# Tuning a nanobody against a GyrI-like protein

A phenylalanine in a loop of the target, a GyrI-like domain-containing protein from Bacilli, lies against several side chains of the starting nanobody. Around it is a site built from helices, strands and loops. Every structure described here is a model, and every gain, loss or tie is a computed estimate, not a measurement.

Target sequence: MEVRIEEKDAFNIVGVTKRVPIRFEGLNAEIIELAQSITASQHDTMNCLNDLYPHQVVNASFDFDDTRFEGKGELTHMIGFITAKDNPTDELKQLHVESGTWAVFPSTGPFPQTLQDIWGMIYAEWLPESDYIVTAGPEISFTQNNNSEIKYSEIWLPVKKK

Starting nanobody: QVQLQESGGGLVQPGGSLRLSCSASGSIRIIDAMGWYRQALGKQRELVANILSDGNTKYIDSVKGRFTISRDNAKNMVYLQMNSLKPEDTAVYFCNAIELMTGRGIIFDEYWGQGTQVTVSS

Backbone model:
């Protein structure tokens, strides 16, 4: 499993949010509803906020309930763009992310199974043996839409040294 | 990559019917949501109907009772039966698919077809 430790300046994520149940299995209709709620106006605005890498939509999860690792409770899910700009409209939400240290997990493989496996290995294997702990920032992921069967993805985990 | 292929569009008289089909290739799993959007000339694209892998459906009000969405999960096919067609149904119809996997993280991607023209003659 490949990992990079990166220092990132502060940034915003601007997009749409929904409080959704935490589910390890089964259909999460609430996230599908969030994605389908994005209007053409919202989409156009978010695409103007593509000034920072990865220059595409990302998934971000934050404000996890304490029961997260039991697969219970809720989290806030966000579909949005990473930007240095402020949110220009009251149709969208902004999450400000402070400068800090990130563990970045790049992968190339079949979507979505490769990402599911990496998420499991991060918490079961990498994090316990690392010099790092997870901080309160959002957990971010994205997948590049390039080759049809094999996709490049990144998982960003906010961390600090023990 | 999921690739979507639409078929079944065309020219029809008011009151007529069309059946749209969309196939999703490039996924070995049941796609979590499939649906249809439409975009009339000079207008924003709008959701028409969607169907989830559990069979749950939603429709916009203007098509309720006239359009029926269905899917074949084993083949990742979605269908839109359009009855009692009206001139205001004239649009390009786009197939849409959403892959969603939950677990310790949330994994989401969305796919669009190229569209198929439906024209209801006045």

Residues are numbered sequentially along each chain, without an antibody numbering scheme. The binder's CDR3 supplies most of the starting interface, reaching that phenylalanine, target F111, as well as the helix that carries target I31, I32 and Q36. Each round mutates the binder and compares the result with the incumbent, the best design so far.

## Round 1: F108L

Binder F108, in CDR3, rests against target A35. With leucine in its place, predicted affinity rises sharply, and the variant becomes the incumbent.

L108 keeps the A35 contact, and binder Q1 gains a hydrogen bond to target K151. The contacts change too little to explain so large an effect, though a smaller aliphatic group may fit beside the helix more easily than a rigid ring.

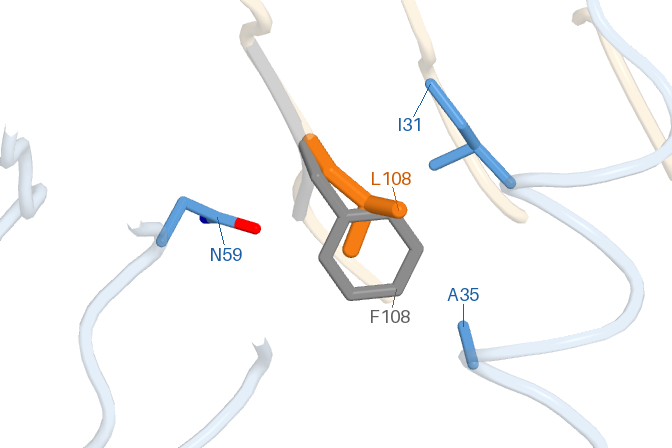
F108L beside target I31, A35 and N59, with the old side chain in gray, the new one in orange and target residues in blue. In every panel, a dashed line is a polar contact in that particular model; the text counts only contacts that most of the models share.

## Round 2: D32K

Binder D32, in CDR1, only grazes target L27 and I32. The lysine variant is predicted to bind far more weakly and is discarded.

No reliable binding geometry emerges, so the cause is uncertain. A long, positively charged side chain may be hard to accommodate beside these hydrophobic residues.

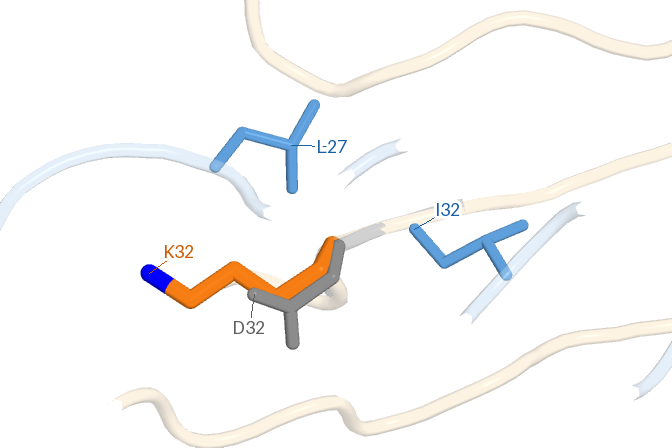
D32K near target L27 and I32, with the variant superimposed on the earlier design's pose.

## Round 3: G103W

Binder G103, in CDR3, makes glancing contact with target R23 and F24. Tryptophan here is expected to reduce affinity severely, so glycine stays.

The variant cannot be placed on the target with confidence. Glycine takes little room and permits backbone angles that other residues disfavor, and the loop may depend on either property.

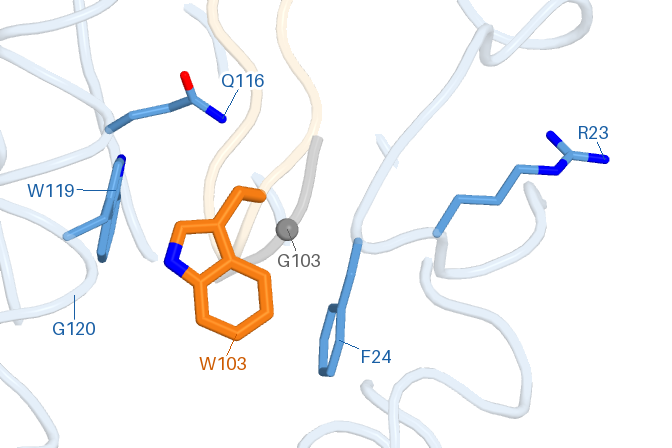
G103W among target R23, F24, Q116 and W119.

## Round 4: I107W

Binder I107, in CDR3, nestles against target F111, L115, Q116 and W119. The tryptophan variant scores far below the incumbent and is dropped.

W107 keeps F111 and L115 but trades the other partners for target S141, F142 and T143, hydrogen-bonding to the last. Binder M101 gains target L115 and W119, and binder L108 gains target I31. However, binder Q1 loses its bond to target K151, and binder R104 leaves target Y123. The bulky indole probably forces a rearrangement that costs more than the new contacts repay.

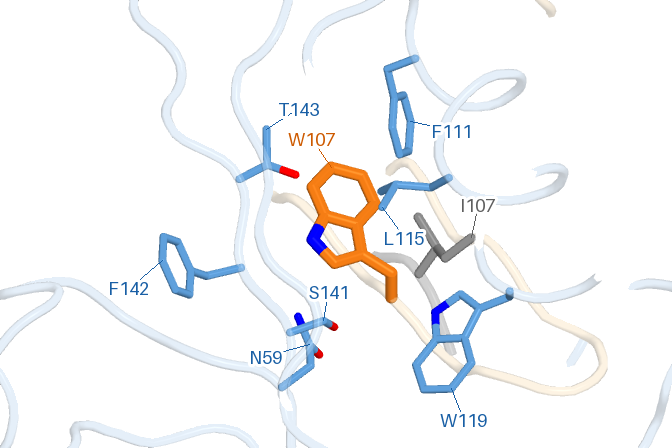
I107W with target F111, L115, W119, S141, F142 and T143.

## Round 5: N96F

Binder N96, at the base of CDR3, brushes target Q36. Phenylalanine is predicted to be deleterious, and the incumbent stands.

The ring makes fuller contact with Q36, to no advantage. It may crowd a polar side chain that already hydrogen-bonds to binder N50.

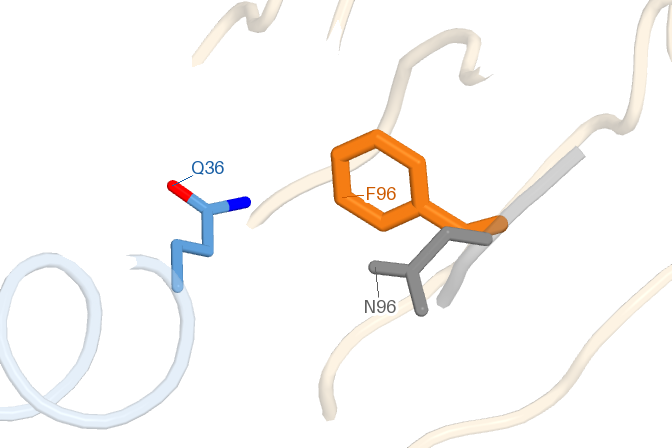
N96F next to target Q36.

## Round 6: I106M

Binder I106, in CDR3, sits against target I31, L75 and H77, where the helix meets a strand. Predicted affinity falls steeply with methionine, and the mutation is rejected.

The modelled complex is too uncertain to show why. Both side chains are hydrophobic, so that property alone does not appear to be enough here.

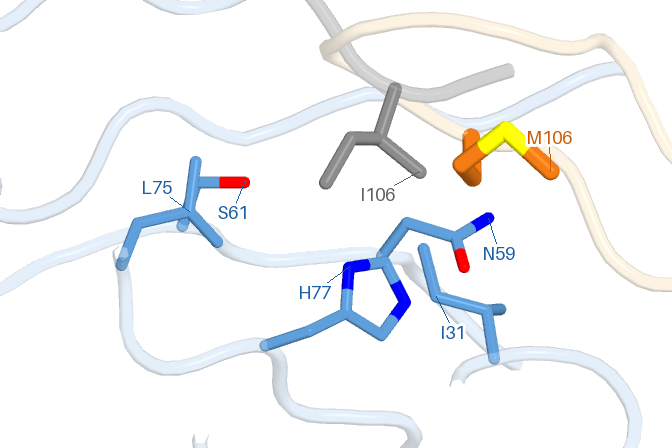
I106M near target I31, L75 and H77.

## Round 7: G26K

Binder G26, in CDR1, has no consistent contact with the target. The lysine variant is predicted to bind much more weakly, so G26 is retained.

K26 merely skims target F111 and P112. Binder G103 gains a backbone hydrogen bond with target R23, while binder I107 loses target Q116. These shifts hardly account for the penalty, which may come from disturbing the shape of CDR1.

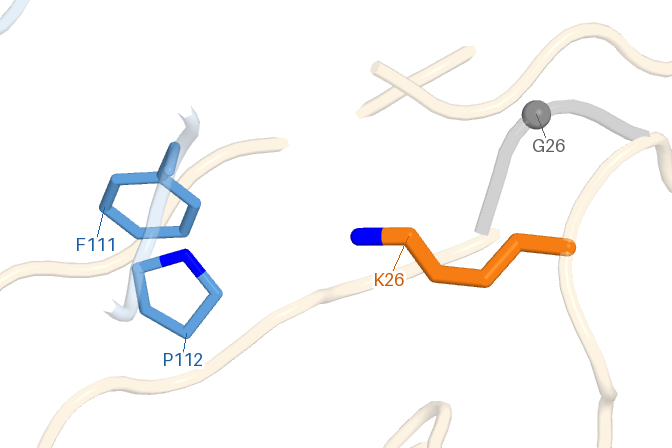
G26K near target F111 and P112, with the old binder superimposed on the new pose.

## Round 8: I98Y

Binder I98, in CDR3, lies along target I32 and Q36. Tyrosine is expected to reduce affinity greatly and is not carried forward.

Y98 touches A35 and Q36 instead. Binder T102 loses its hydrogen bond to the target R23 backbone, and binder I107 slips from target Q116 and W119 toward S141, while binder M101 picks up target L115. The long aromatic side chain plausibly pushes the loop into a less favorable fit.

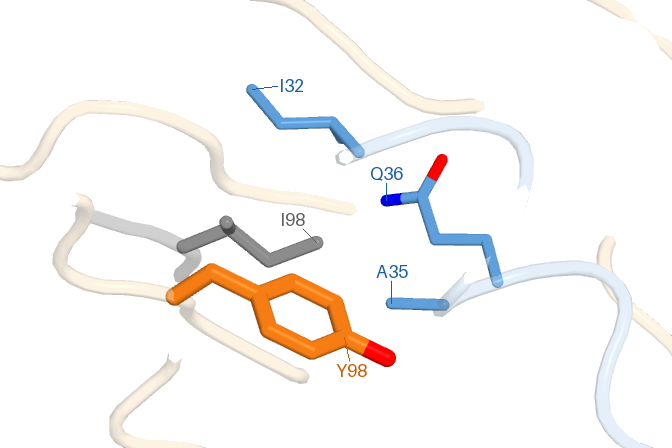
I98Y alongside target I32, A35 and Q36.

## Round 9: I107D

In the incumbent, binder I107 still contacts target F111, L115, Q116 and W119. With aspartate there, the design is predicted to bind more tightly, and F108L/I107D takes over as incumbent.

D107 hydrogen-bonds to target N59 and S141 while staying against F111 and L115. Binder M101 now reaches target F111, L115 and W119. Binder I98 gives up target I32, L108 loosens from target A35, and T102 loses its bond to target R23.

Tryptophan at 107 also draws M101 toward L115 and W119, so that shift is unlikely to be the whole explanation. Aspartate's advantage is probably that it satisfies polar groups on the target's strands without adding bulk.

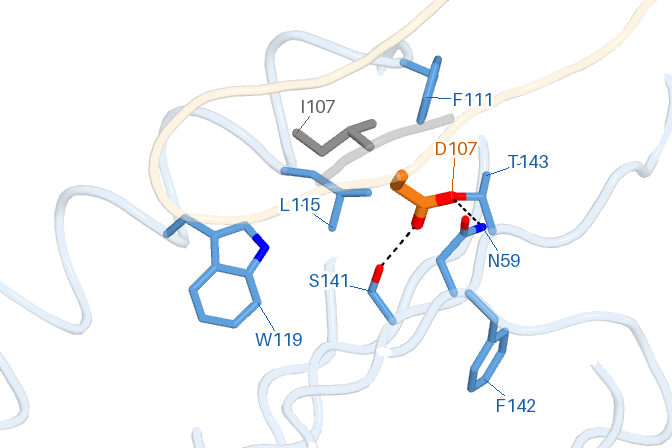
I107D among target N59, F111, L115, W119, S141 and T143.

## Round 10: N50D

Binder N50, in CDR2, touches and hydrogen-bonds to target Q36. Aspartate is predicted to be neutral, and the incumbent keeps asparagine.

D50 preserves the hydrogen bond, as a similarly shaped acceptor can. Binder K58 exchanges its salt bridge with target E33 for a hydrogen bond to Q36, and binder I98 and L108 regain target I32 and A35, respectively. The changes seem to balance.

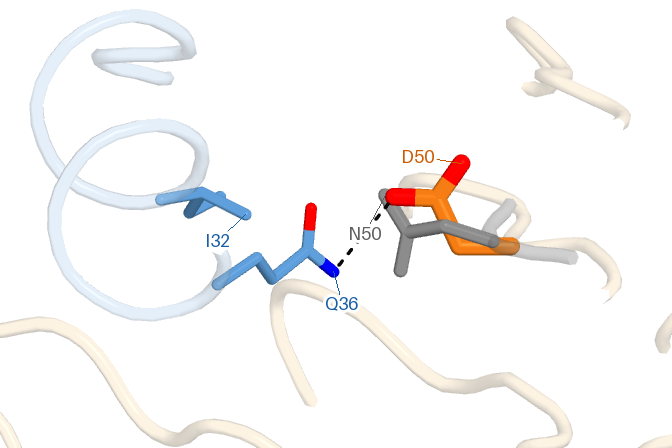
N50D beside target I32 and Q36.

## Round 11: L108S

Binder L108 now makes only light contact with target I31, A35, N59, I79 and F111. The serine variant scores below the incumbent, so leucine remains.

S108 stays loosely near N59, I79 and F111 but no longer reaches I31 or A35. A new hydrogen bond from binder Y111 to target K151 does not compensate. Together with round 1, this suggests a largely hydrophobic space that suits a medium-sized side chain, with phenylalanine too bulky and serine too small or polar.

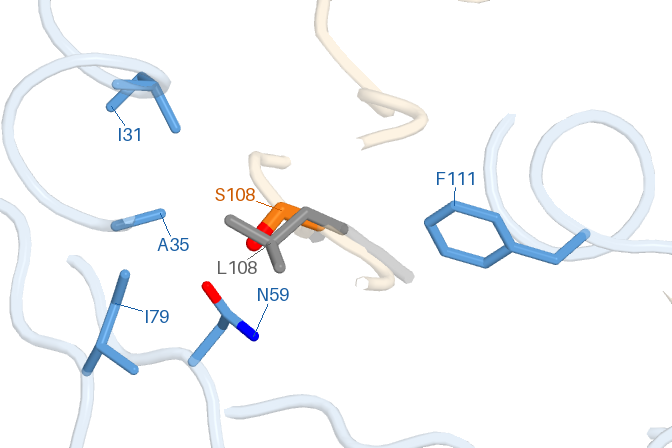
L108S surrounded by target I31, A35, N59, I79 and F111.

## Round 12: K58H

Binder K58, in CDR2, forms a salt bridge with target E33. Histidine leaves predicted affinity essentially unchanged and is not adopted.

H58 finds no lasting partner on the target. The bridge therefore seems to contribute little, as is common when charged groups can be solvated by water instead.

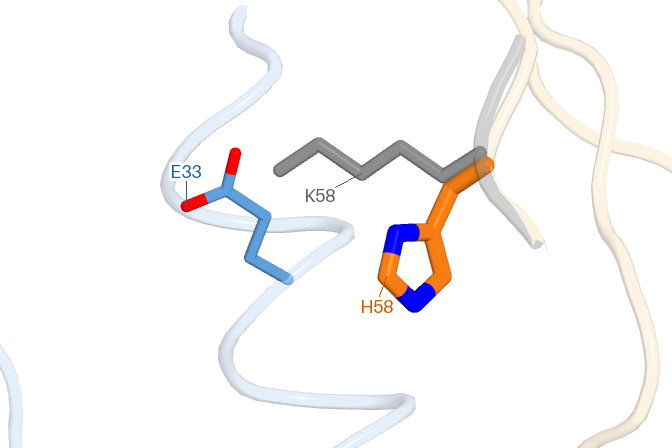
K58H near target E33.

## Round 13: D109L

Binder D109, in CDR3, leans on target F111 and forms a salt bridge with target K151. Leucine is expected to enhance affinity, and F108L/I107D/D109L becomes the incumbent.

L109 lies against target F111, T143 and N145. The backbone of binder I106 gains a hydrogen bond to target S141, and binder D107 gains contact with target F142 while packing less against N59. Covering the aromatic ring and its neighbors with a nonpolar group is probably worth more than the lost ion pair. Removing a negative charge close to D107 may also help.

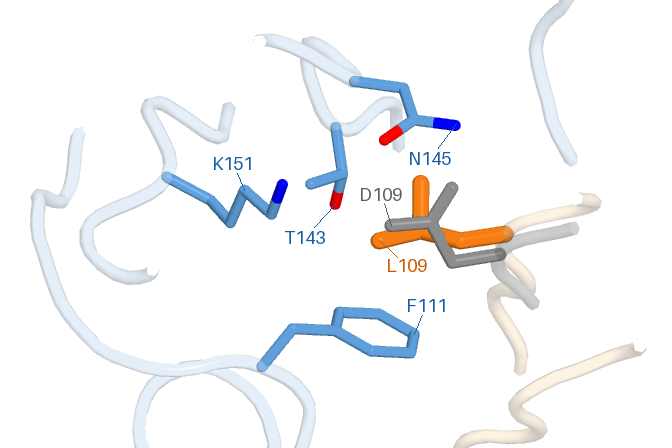
D109L with target F111, T143, N145 and K151.

## Round 14: I106Q

Binder I106 contacts target I31, L75 and H77, and its backbone now bonds to target S141. The glutamine variant scores about level with the incumbent, which is kept.

Q106 retains I31, H77 and the backbone bond but loses L75. The contact between binder D107 and target F142 also disappears, as does the K58 salt bridge to target E33. The position evidently can tolerate a polar, unbranched residue. The contacts do not explain why methionine fares so differently, although it is tested in an earlier incumbent.

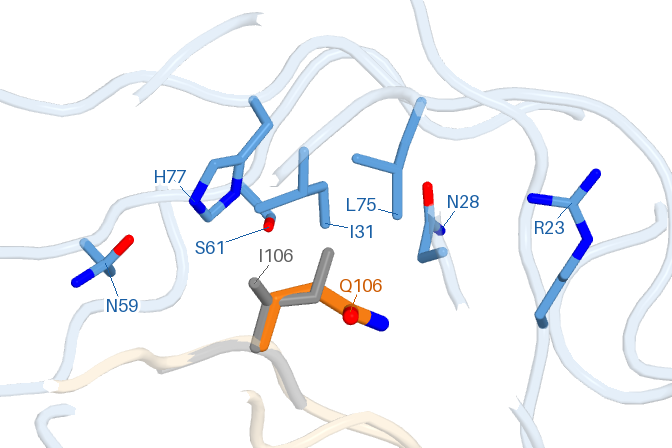
I106Q near target I31, N59, L75 and H77.

## Round 15: I98H

Binder I98 now touches target Q36 alone. Histidine is predicted to be neutral, so isoleucine stays.

H98 contacts target I32 instead, and binder K58 again loses its bridge to target E33. A small ring appears to fit where tyrosine fares badly, which hints at a size limit, though the two are tested in different incumbents.

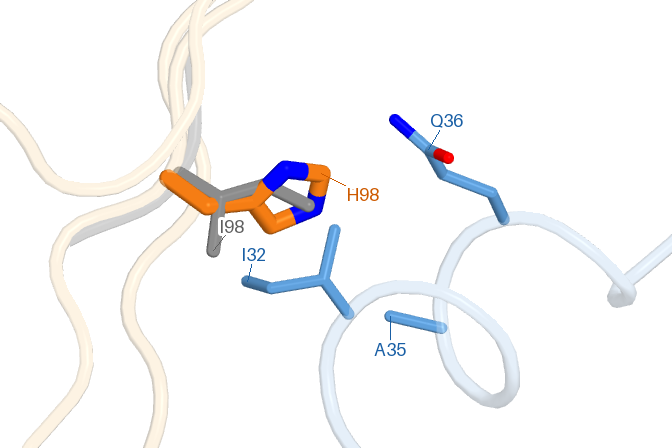
I98H alongside target I32, A35 and Q36.

## Round 16: L100F

Binder L100, in CDR3, fits against target N28, I31 and I32. Predicted affinity falls with phenylalanine, and the mutation is rejected.

F100 keeps N28 and I31 but loses I32, while binder L108 regains target A35. A flat ring probably follows this aliphatic surface less closely than leucine does.

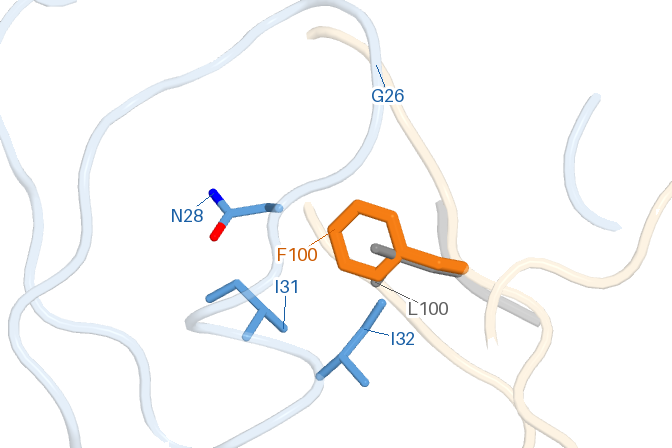
L100F against target N28, I31 and I32.

## The resulting design

The best design overall is F108L/I107D/D109L. It is predicted to bind far more tightly than the starting nanobody, and its interface is modelled with confidence.

Final sequence: QVQLQESGGGLVQPGGSLRLSCSASGSIRIIDAMGWYRQALGKQRELVANILSDGNTKYIDSVKGRFTISRDNAKNMVYLQMNSLKPEDTAVYFCNAIELMTGRGIDLLEYWGQGTQVTVSS

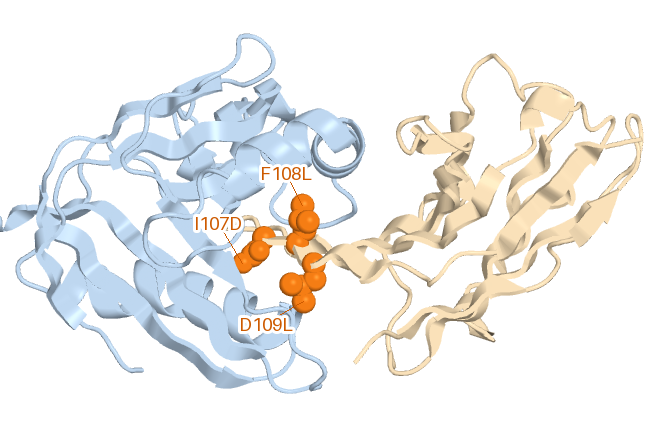
The whole final complex, with the target in pale blue, the binder in pale orange and the side chains that differ from the start as orange spheres.

## What this target wants from a binder

The predictions favor an interface carried by CDR3, with compact side chains matched to their surroundings. At binder position 107 they favor a small hydrogen-bond acceptor: in the final model, aspartate bonds to target N59, S141 and T143. Binder M101, never itself mutated, covers the neighboring surface at target F111, P112, L115, Q116 and W119, and binder R104 lies against target W119 and Y123.

Leucine is the preferred residue among those tried at binder positions 100, 108 and 109. It meets target I31 and I32 from the first, loosely fills the space near target A35 from the second, and covers target F111 from the third. Isoleucine or glutamine serves at 106, and isoleucine or histidine at 98. Binder position 50 can hydrogen-bond to target Q36 with asparagine or aspartate, while the salt bridges to target E33 and K151 appear dispensable.

The predictions disfavor large aromatic residues at binder positions 96, 98, 100, 103, 107 and 108, even when these add contacts. They also argue against lysine at 26 or 32, methionine at 106 and serine at 108. A residue that hardly touches this target is not necessarily free to change.